Fitting a nanobody to the helical face of an acyl carrier protein

A surface that mixes oily side chains with acidic ones poses a chemical problem: a binder must shield the former from water without stranding the latter, since a buried carboxylate needs a polar partner. The acyl carrier protein from Hyphomicrobiales offered such a surface, with methionines, aspartates and glutamates interspersed along its helices and neighboring loops.

Target sequence: MMDVTHNVRAAIQEALQSILERPVELEPEMNIVADFGMDSMAIMDFCMALEDRFDVSIPLDKMAEIESVQDLSRTIETLLAKG

Starting nanobody: EVQLVESGGGLVQAGDSLRLSCTASGRSVDRLAIAWFRQAPGKEREFVSVILARYGATDYADSVRGRFSISADSAKNTVYLQMNSLKPEDTAVYYCAVGRPLRYLSRYSVEGYDHWGQGTQVTVSS

A model of the two together, with the target as the first chain:
Amino acid sequence: MMDVTHNVRAAIQEALQSILERPVELEPEMNIVADFGMDSMAIMDFCMALEDRFDVSIPLDKMAEIESVQDLSRTIETLLAKG
Amino acid sequence: EVQLVESGGGLVQAGDSLRLSCTASGRSVDRLAIAWFRQAPGKEREFVSVILARYGATDYADSVRGRFSISADSAKNTVYLQMNSLKPEDTAVYYCAVGRPLRYLSRYSVEGYDHWGQGTQVTVSS
Repeated sequence: MMDVTHNVRAAIQEALQSILERPVELEPEMNIVADFGMDSMAIMDFCMALEDRFDVSIPLDKMAEIESVQDLSRTIETLLAKG
Repeated sequence: EVQLVESGGGLVQAGDSLRLSCTASGRSVDRLAIAWFRQAPGKEREFVSVILARYGATDYADSVRGRFSISADSAKNTVYLQMNSLKPEDTAVYYCAVGRPLRYLSRYSVEGYDHWGQGTQVTVSS
């Protein structure tokens, strides 16, 4: 339970560091679109990598609602809990 | 682990169309970025097109935009490159490739890809 939340946040941080090619210190309120300089293709590639890692599929309408790191983390955690 | 098999190449006349296929095994195309690259004699491999099938996201090199169309059939685990209005300068070996995870900045270059098919020859005579 505690490990799931830590693992999701760690995976988000690792993915951002790989895409940005620099260290990232993740804060829950950071905006995935605005704060990291990613275009729409980069954001989709980022999300696809997370879906693959956790073997989840974020519904596309839910994808459009995700703004912050915390939104993304909660969404993945919710999907993992159902499966 | 993932394996890619290209098919559909051949010899055609300028103005003709061809459709290339890239069938993946080992992993679902819905979990992959799949691209086509091509290599003409004496030149480096160059980006042609990419698809993220999960999201329906596509992009193209400027030299083929409007003439080529990339698509996916997830049920057949296959990506297609529809090549219309072919020109002699499209002559090349065409390769499909699987994108490295999280290497978006390299999406348009060979270093963004780590699994490659064997290639299929396309020859366009004038």

Every structure and binding outcome described here is a prediction, with no affinity measurement behind it. Residues are numbered sequentially along each chain, rather than by an antibody scheme. Each candidate was made from the best design so far and compared with it, beginning with the starting nanobody.

Candidate 1. Y55W in CDR2 and R107N in CDR3 were together computed to be unfavorable. The binder's Tyr55 had rested against target Met44, Met48, Leu60 and Met63, hydrogen bonding to Glu51 and the Met48 backbone, while its Arg107 formed a salt bridge with target Asp45. Tryptophan is bulkier and lacks the hydroxyl, and asparagine is short and neutral. Either could have disturbed the fit, but the mutant could not be placed reliably, and both mutations were dropped.

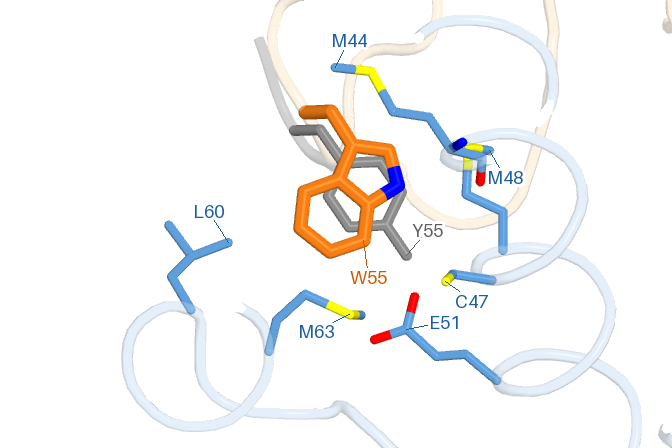
Y55W is shown with target Met44, Met48, Glu51, Leu60 and Met63, the old side chain in gray, the new one in orange and the target's residues in blue. Dashes in these pictures mark polar contacts in a single prediction; the discussion ignores those that don't recur across predictions.

Candidate 2. Pairing R27N in CDR1 with V50F in CDR2 was computed to be strongly unfavorable. The binder's Arg27 had formed a salt bridge with target Asp52, and its Val50 had only grazed target Met41. Asparagine removed a charge, and phenylalanine may have crowded the neighboring loops. With no dependable model of the complex, the cause remained open, and the starting design stayed.

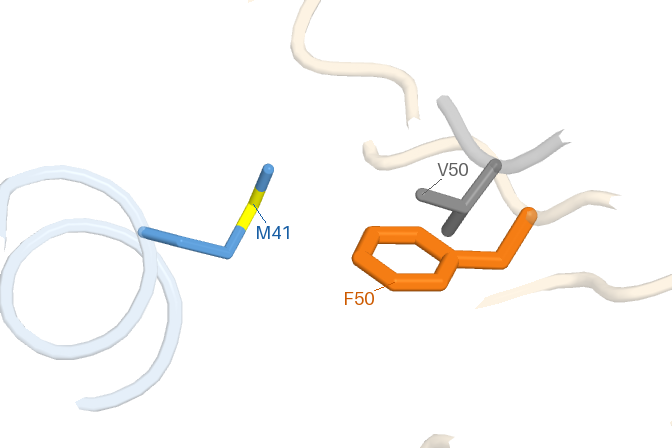
V50F is shown beside target Met41.

Candidate 3. L102I and R107Y, both in CDR3, were computed to be highly unfavorable. The binder's Leu102 had lain against target Ala15, Ser18, Ile19 and Ala49. Isoleucine branches closer to the backbone, which can alter a loop's shape, and tyrosine could not replace Arg107's charge opposite target Asp45. The binding mode became uncertain and the pair was discarded. Both losing replacements of Arg107 suggested that its charge mattered, though neither was tested alone.

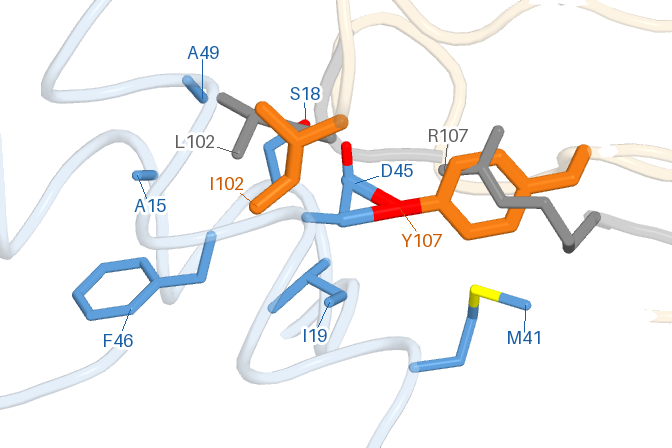
L102I and R107Y are shown with target Ala15, Ser18, Ile19, Asp45 and Ala49.

Candidate 4. The CDR3 mutations L102G and L105N were computed to be favorable. The binder's Gly102 gave up leucine's nonpolar contacts, but its backbone hydrogen bonded to target Asp45, as did that of binder Tyr104. Asn105 stayed against target Glu21 and added a hydrogen bond that leucine could not offer. Glycine may have let the loop approach Asp45 more closely, while an amide plausibly suited the glutamate. This became the best design so far.

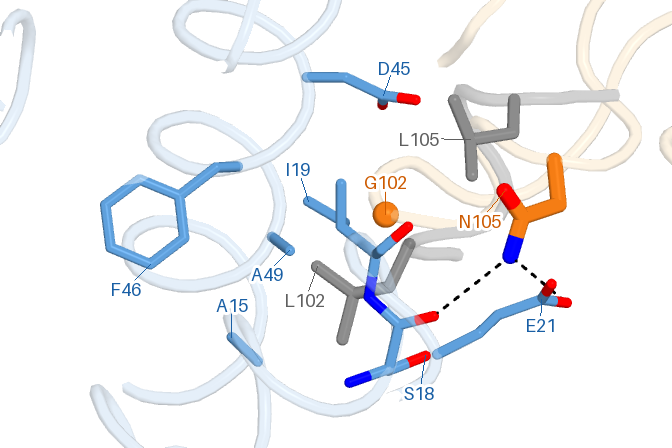
L102G and L105N are shown with target Ser18, Ile19, Glu21, Asp45 and Ala49.

Candidate 5. P101R with S106L, again in CDR3, was computed to be strongly unfavorable. The binder's Pro101 had nestled against target Met48, Ala49 and Asp52, whereas Ser106 had no lasting contact. Arginine might seem a natural partner for that aspartate, but it replaced a compact ring that restrains the backbone. Lost loop shape was one possible explanation, although no trustworthy complex emerged to support it. Neither mutation was kept.

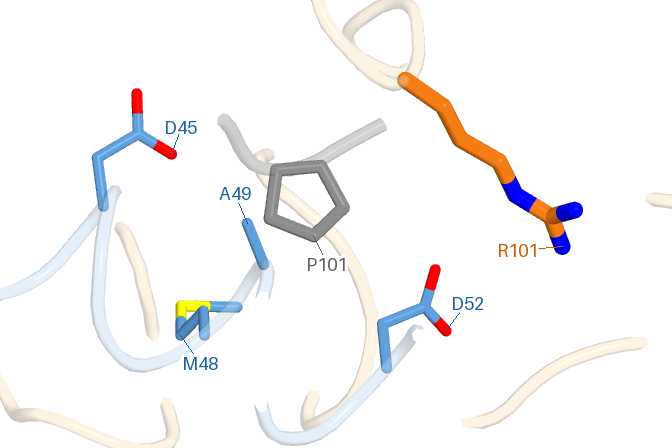
P101R is shown near target Asp45, Met48, Ala49 and Asp52, with the variant laid onto the earlier design's pose.

Candidate 6. Combining Y55Q and P101Y was computed to be very unfavorable. The binder's Gln55 still touched target Met44 and Met48, but lost tyrosine's contacts with Cys47, Leu60 and Met63 and its hydrogen bond to Glu51. Tyr101 retained target Met48 and Ala49 but not Asp52. Glutamine probably covered the hydrophobic patch poorly, though the lost proline could also have contributed. The pair was set aside.

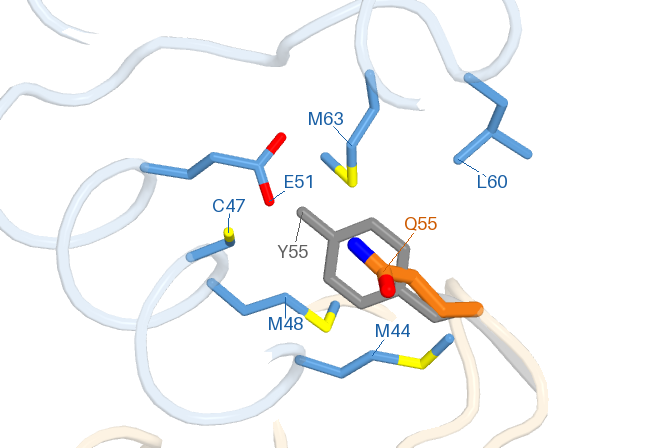
Y55Q is shown with target Met44, Cys47, Met48, Glu51, Leu60 and Met63.

Candidate 7. L52N in CDR2 and P101T in CDR3 were computed to be strongly unfavorable as well. The binder's Leu52 had covered target Met41, Met44, Asp45 and Met48. Asparagine would put a polar amide against mostly oily neighbors, and threonine would loosen the backbone that proline had held. These remained inferences, because the mutant's position on the target was unresolved. Candidate 4 remained the best design so far.

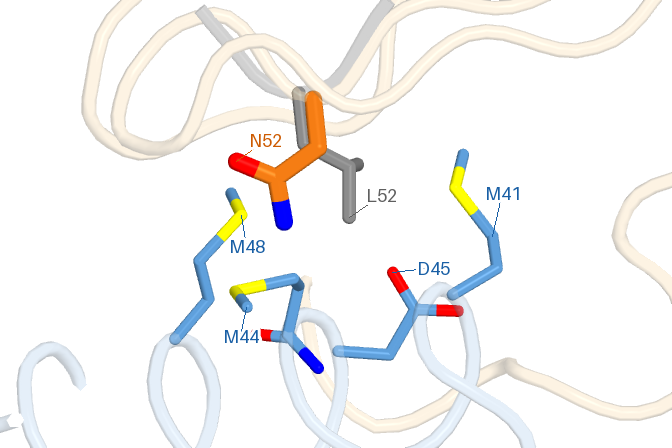
L52N is shown with target Met41, Met44, Asp45 and Met48.

Candidate 8. In CDR2, R54K and A57G were computed to be favorable. The binder's Lys54 preserved arginine's salt bridge to target Glu51 and its hydrogen bond to the Ile58 backbone. It left Met48, settled against Glu51 and Leu60, and gained a hydrogen bond to target Ser57. Binder Gly57 only brushed target Met41 and Met44, where alanine had made firmer contact. The slimmer lysine may have fitted this polar edge better, or glycine may have eased the loop's turn. Both were carried forward.

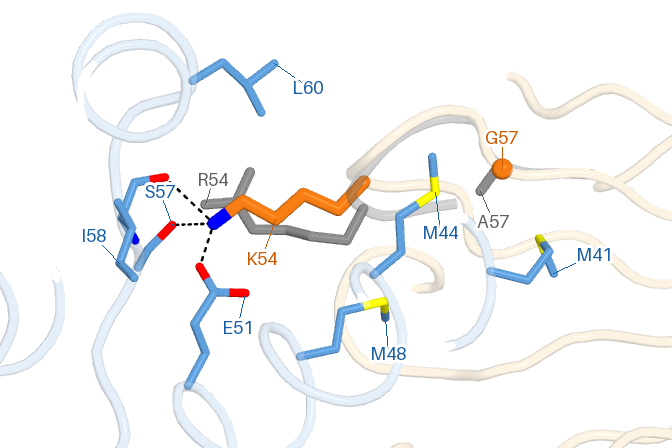
R54K and A57G are shown with target Met41, Met44, Glu51, Ser57, Ile58 and Leu60.

Candidate 9. R31K, D59T and Y108R, one in each CDR, were computed to be roughly neutral. The binder's Arg31 had formed a salt bridge with target Asp55 and hydrogen bonds to the Glu51 and Val56 backbones; lysine merely skimmed Met48 and Asp55. Binder positions 59 and 108 had little contact before or after. Binder Asn105 gained a hydrogen bond to the target's Ile19 backbone. Either that compensated or Arg31's bonds contributed little, and the mutations were not adopted.

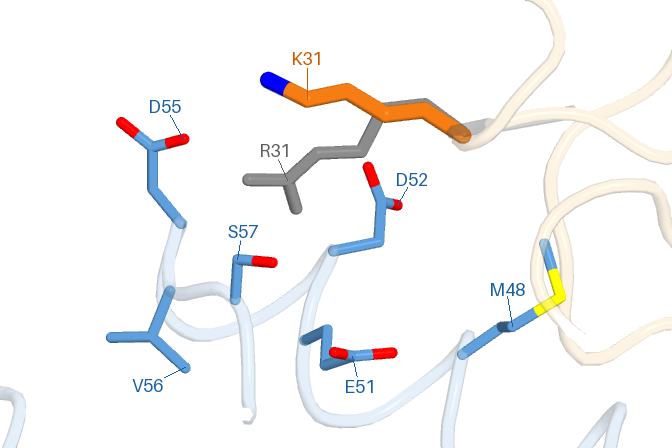
R31K is shown with target Met48, Glu51, Asp55 and Val56.

Candidate 10. G102L with Y104G in CDR3 was computed to be unfavorable. The binder's Tyr104 had covered target Ile19, Met41, Ala42 and Asp45, hydrogen bonding to Asp39 and, through its backbone, to Asp45. Glycine kept none of this. The restored Leu102 made only glancing contact and lost the backbone bond to target Asp45. Binder Arg107 gained contact with target Met41, but contacts of binder Arg31, Leu52 and Pro101 thinned, suggesting a wider loosening. Candidate 8 stayed in place.

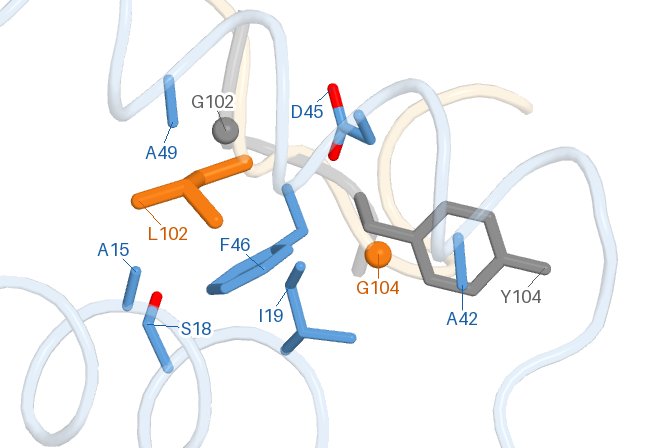
Y104G and G102L are shown with target Ile19, Ala42, Asp45 and Ala49.

Candidate 11. Together, R31H, Y55K and Y104I were computed to be highly unfavorable. The binder's His31 lacked arginine's polar bonds. Lys55 formed a salt bridge with target Glu51 but abandoned Leu60 and Met63. It also bonded to the target's Ile58 backbone, while binder Lys54 lost its bonds to Ile58 and Ser57, as though the lysines competed. Binder Ile104 kept some packing but lost target Met41 and the hydrogen bonds to Asp39 and Asp45. A new salt bridge apparently could not offset these losses, and all three mutations were dropped.

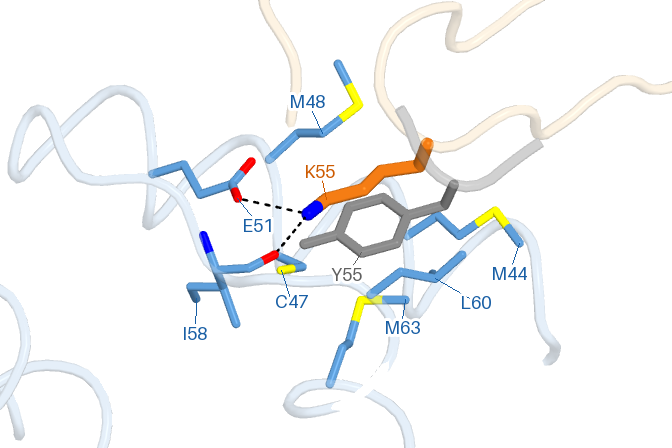
Y55K is shown with target Met44, Met48, Glu51, Ile58, Leu60 and Met63.

Candidate 12. A33I in CDR1, T58Y in CDR2 and S106E in CDR3 were computed to be favorable. The binder's Ile33 reached target Met48, which alanine had not steadily touched. Tyr58, like threonine, only grazed target Met41, and Glu106 stayed clear of the interface. Binder Gly102 gained a backbone bond to target Ser18, while binder Arg31 lost its bond to the Glu51 backbone and Leu52 withdrew from target Met41 and Asp45. Better coverage of Met48 was a plausible cause, though not isolated. This became the best design so far.

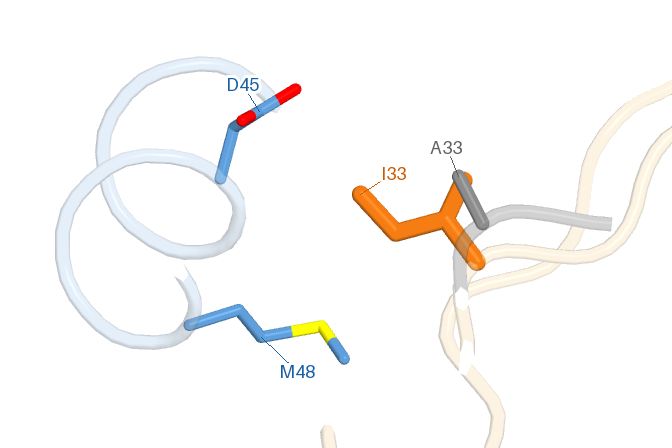
A33I is shown with target Asp45 and Met48.

Candidate 13. The CDR3 pair G102W and Y108G was computed to be strongly unfavorable. The binder's Trp102 lay against target Ala15, Ala49 and Arg53 and kept the backbone bond to Ser18, but lost the one to Asp45. Binder Pro101 parted from target Met48 and Asp52, and Gly108 lost tyrosine's faint contact with target Met41. The large indole may have levered the loop away from its seat. Neither mutation was retained.

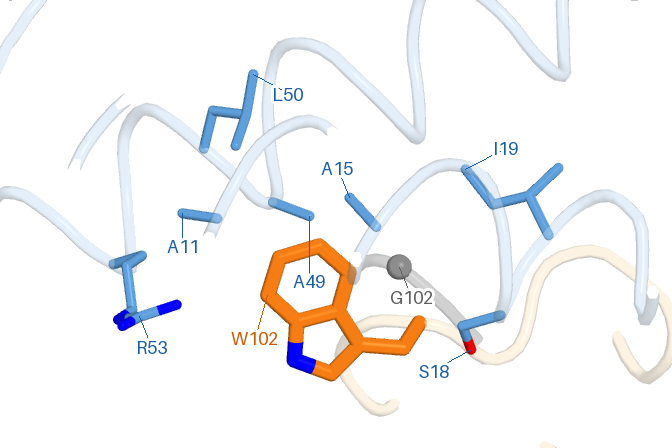
G102W is shown with target Ala15, Ser18, Ile19, Ala49 and Arg53.

Candidate 14. R27S in CDR1 and R100L in CDR3 were computed to make essentially no difference. The binder's Ser27 lost the salt bridge to target Asp52, and Leu100 brushed target Asp45 just as arginine had. Exposed salt bridges often add little because water competes for both partners. That reading would point to V50F as the likelier problem in candidate 2, although the background differed. Candidate 12 remained the best design so far.

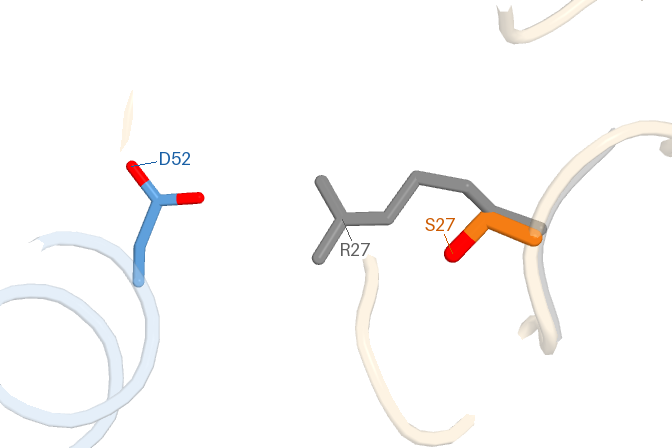
R27S is shown beside target Asp52.

Candidate 15. Y58T and G102L, both returns to starting residues, were computed to be unfavorable. The binder's position 58 remained marginal. Leu102 regained target Ala15, Ser18, Ile19 and Ala49 while keeping the backbone bonds to Ser18 and Asp45. However, binder Pro101 lost target Met48 and Asp52, and binder Tyr104 lost target Ile19. The side chain seemed to gain contacts at its neighbors' expense, and the reversions were not kept.

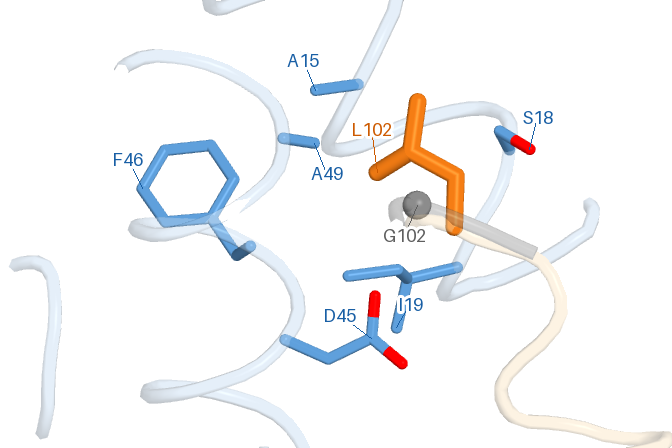
G102L is shown with target Ala15, Ser18, Ile19, Asp45 and Ala49.

Candidate 16. P101K with G102L was computed to be very unfavorable. It replaced both the binder's proline, seated on target Met48, Ala49 and Asp52, and the glycine whose backbone bonded to target Ser18 and Asp45. No reliable arrangement of the complex was found. A rigid residue followed by a minimal one may have given CDR3 a shape that lysine and leucine could not reproduce, and the pair was dropped.

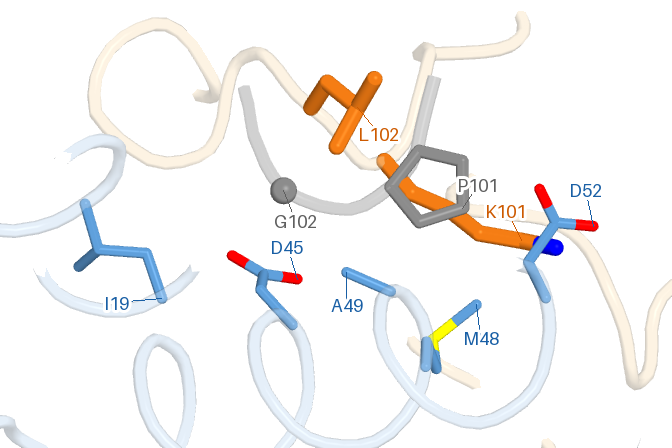
P101K and G102L are shown with target Ile19, Asp45, Met48, Ala49 and Asp52.

Candidate 12 was the best design overall, carrying A33I, R54K, A57G, T58Y, L102G, L105N and S106E. It was computed to be far more favorable than the start, and its interface was modelled with confidence.

Final nanobody: EVQLVESGGGLVQAGDSLRLSCTASGRSVDRLIIAWFRQAPGKEREFVSVILAKYGGYDYADSVRGRFSISADSAKNTVYLQMNSLKPEDTAVYYCAVGRPGRYNERYSVEGYDHWGQGTQVTVSS

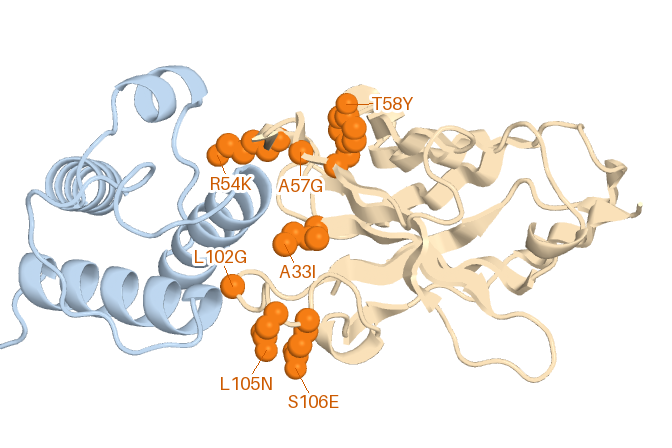
The final complex is shown with the target in pale blue, the binder in pale orange and the side chains that differ from the start as orange spheres.

The predictions favored covering the target's hydrophobic center while giving nearby acids polar partners. Since mutations always came in groups, each preference was an inference. Around target Met44 and Met48, the favored binder residues were nonpolar Ile33 and Leu52, plus Tyr55, which extended to target Leu60 and Met63 and hydrogen bonded to Glu51. Binder Lys54 suited the adjoining edge at target Glu51, Ser57 and Ile58.

In CDR3, the predictions favored rigid Pro101 followed by Gly102, whose backbone engaged target Ser18 and Asp45. They also favored aromatic Tyr104 reaching target Asp39, polar Asn105 beside target Glu21, and positive Arg107 opposite target Asp45. The salt bridges of binder Arg27 and Arg31 appeared more dispensable. The changes to avoid, on these predictions, were replacing Pro101, Tyr55 or Tyr104, adding bulk at binder positions 50 or 102, making Leu52 polar, and removing Arg107's charge.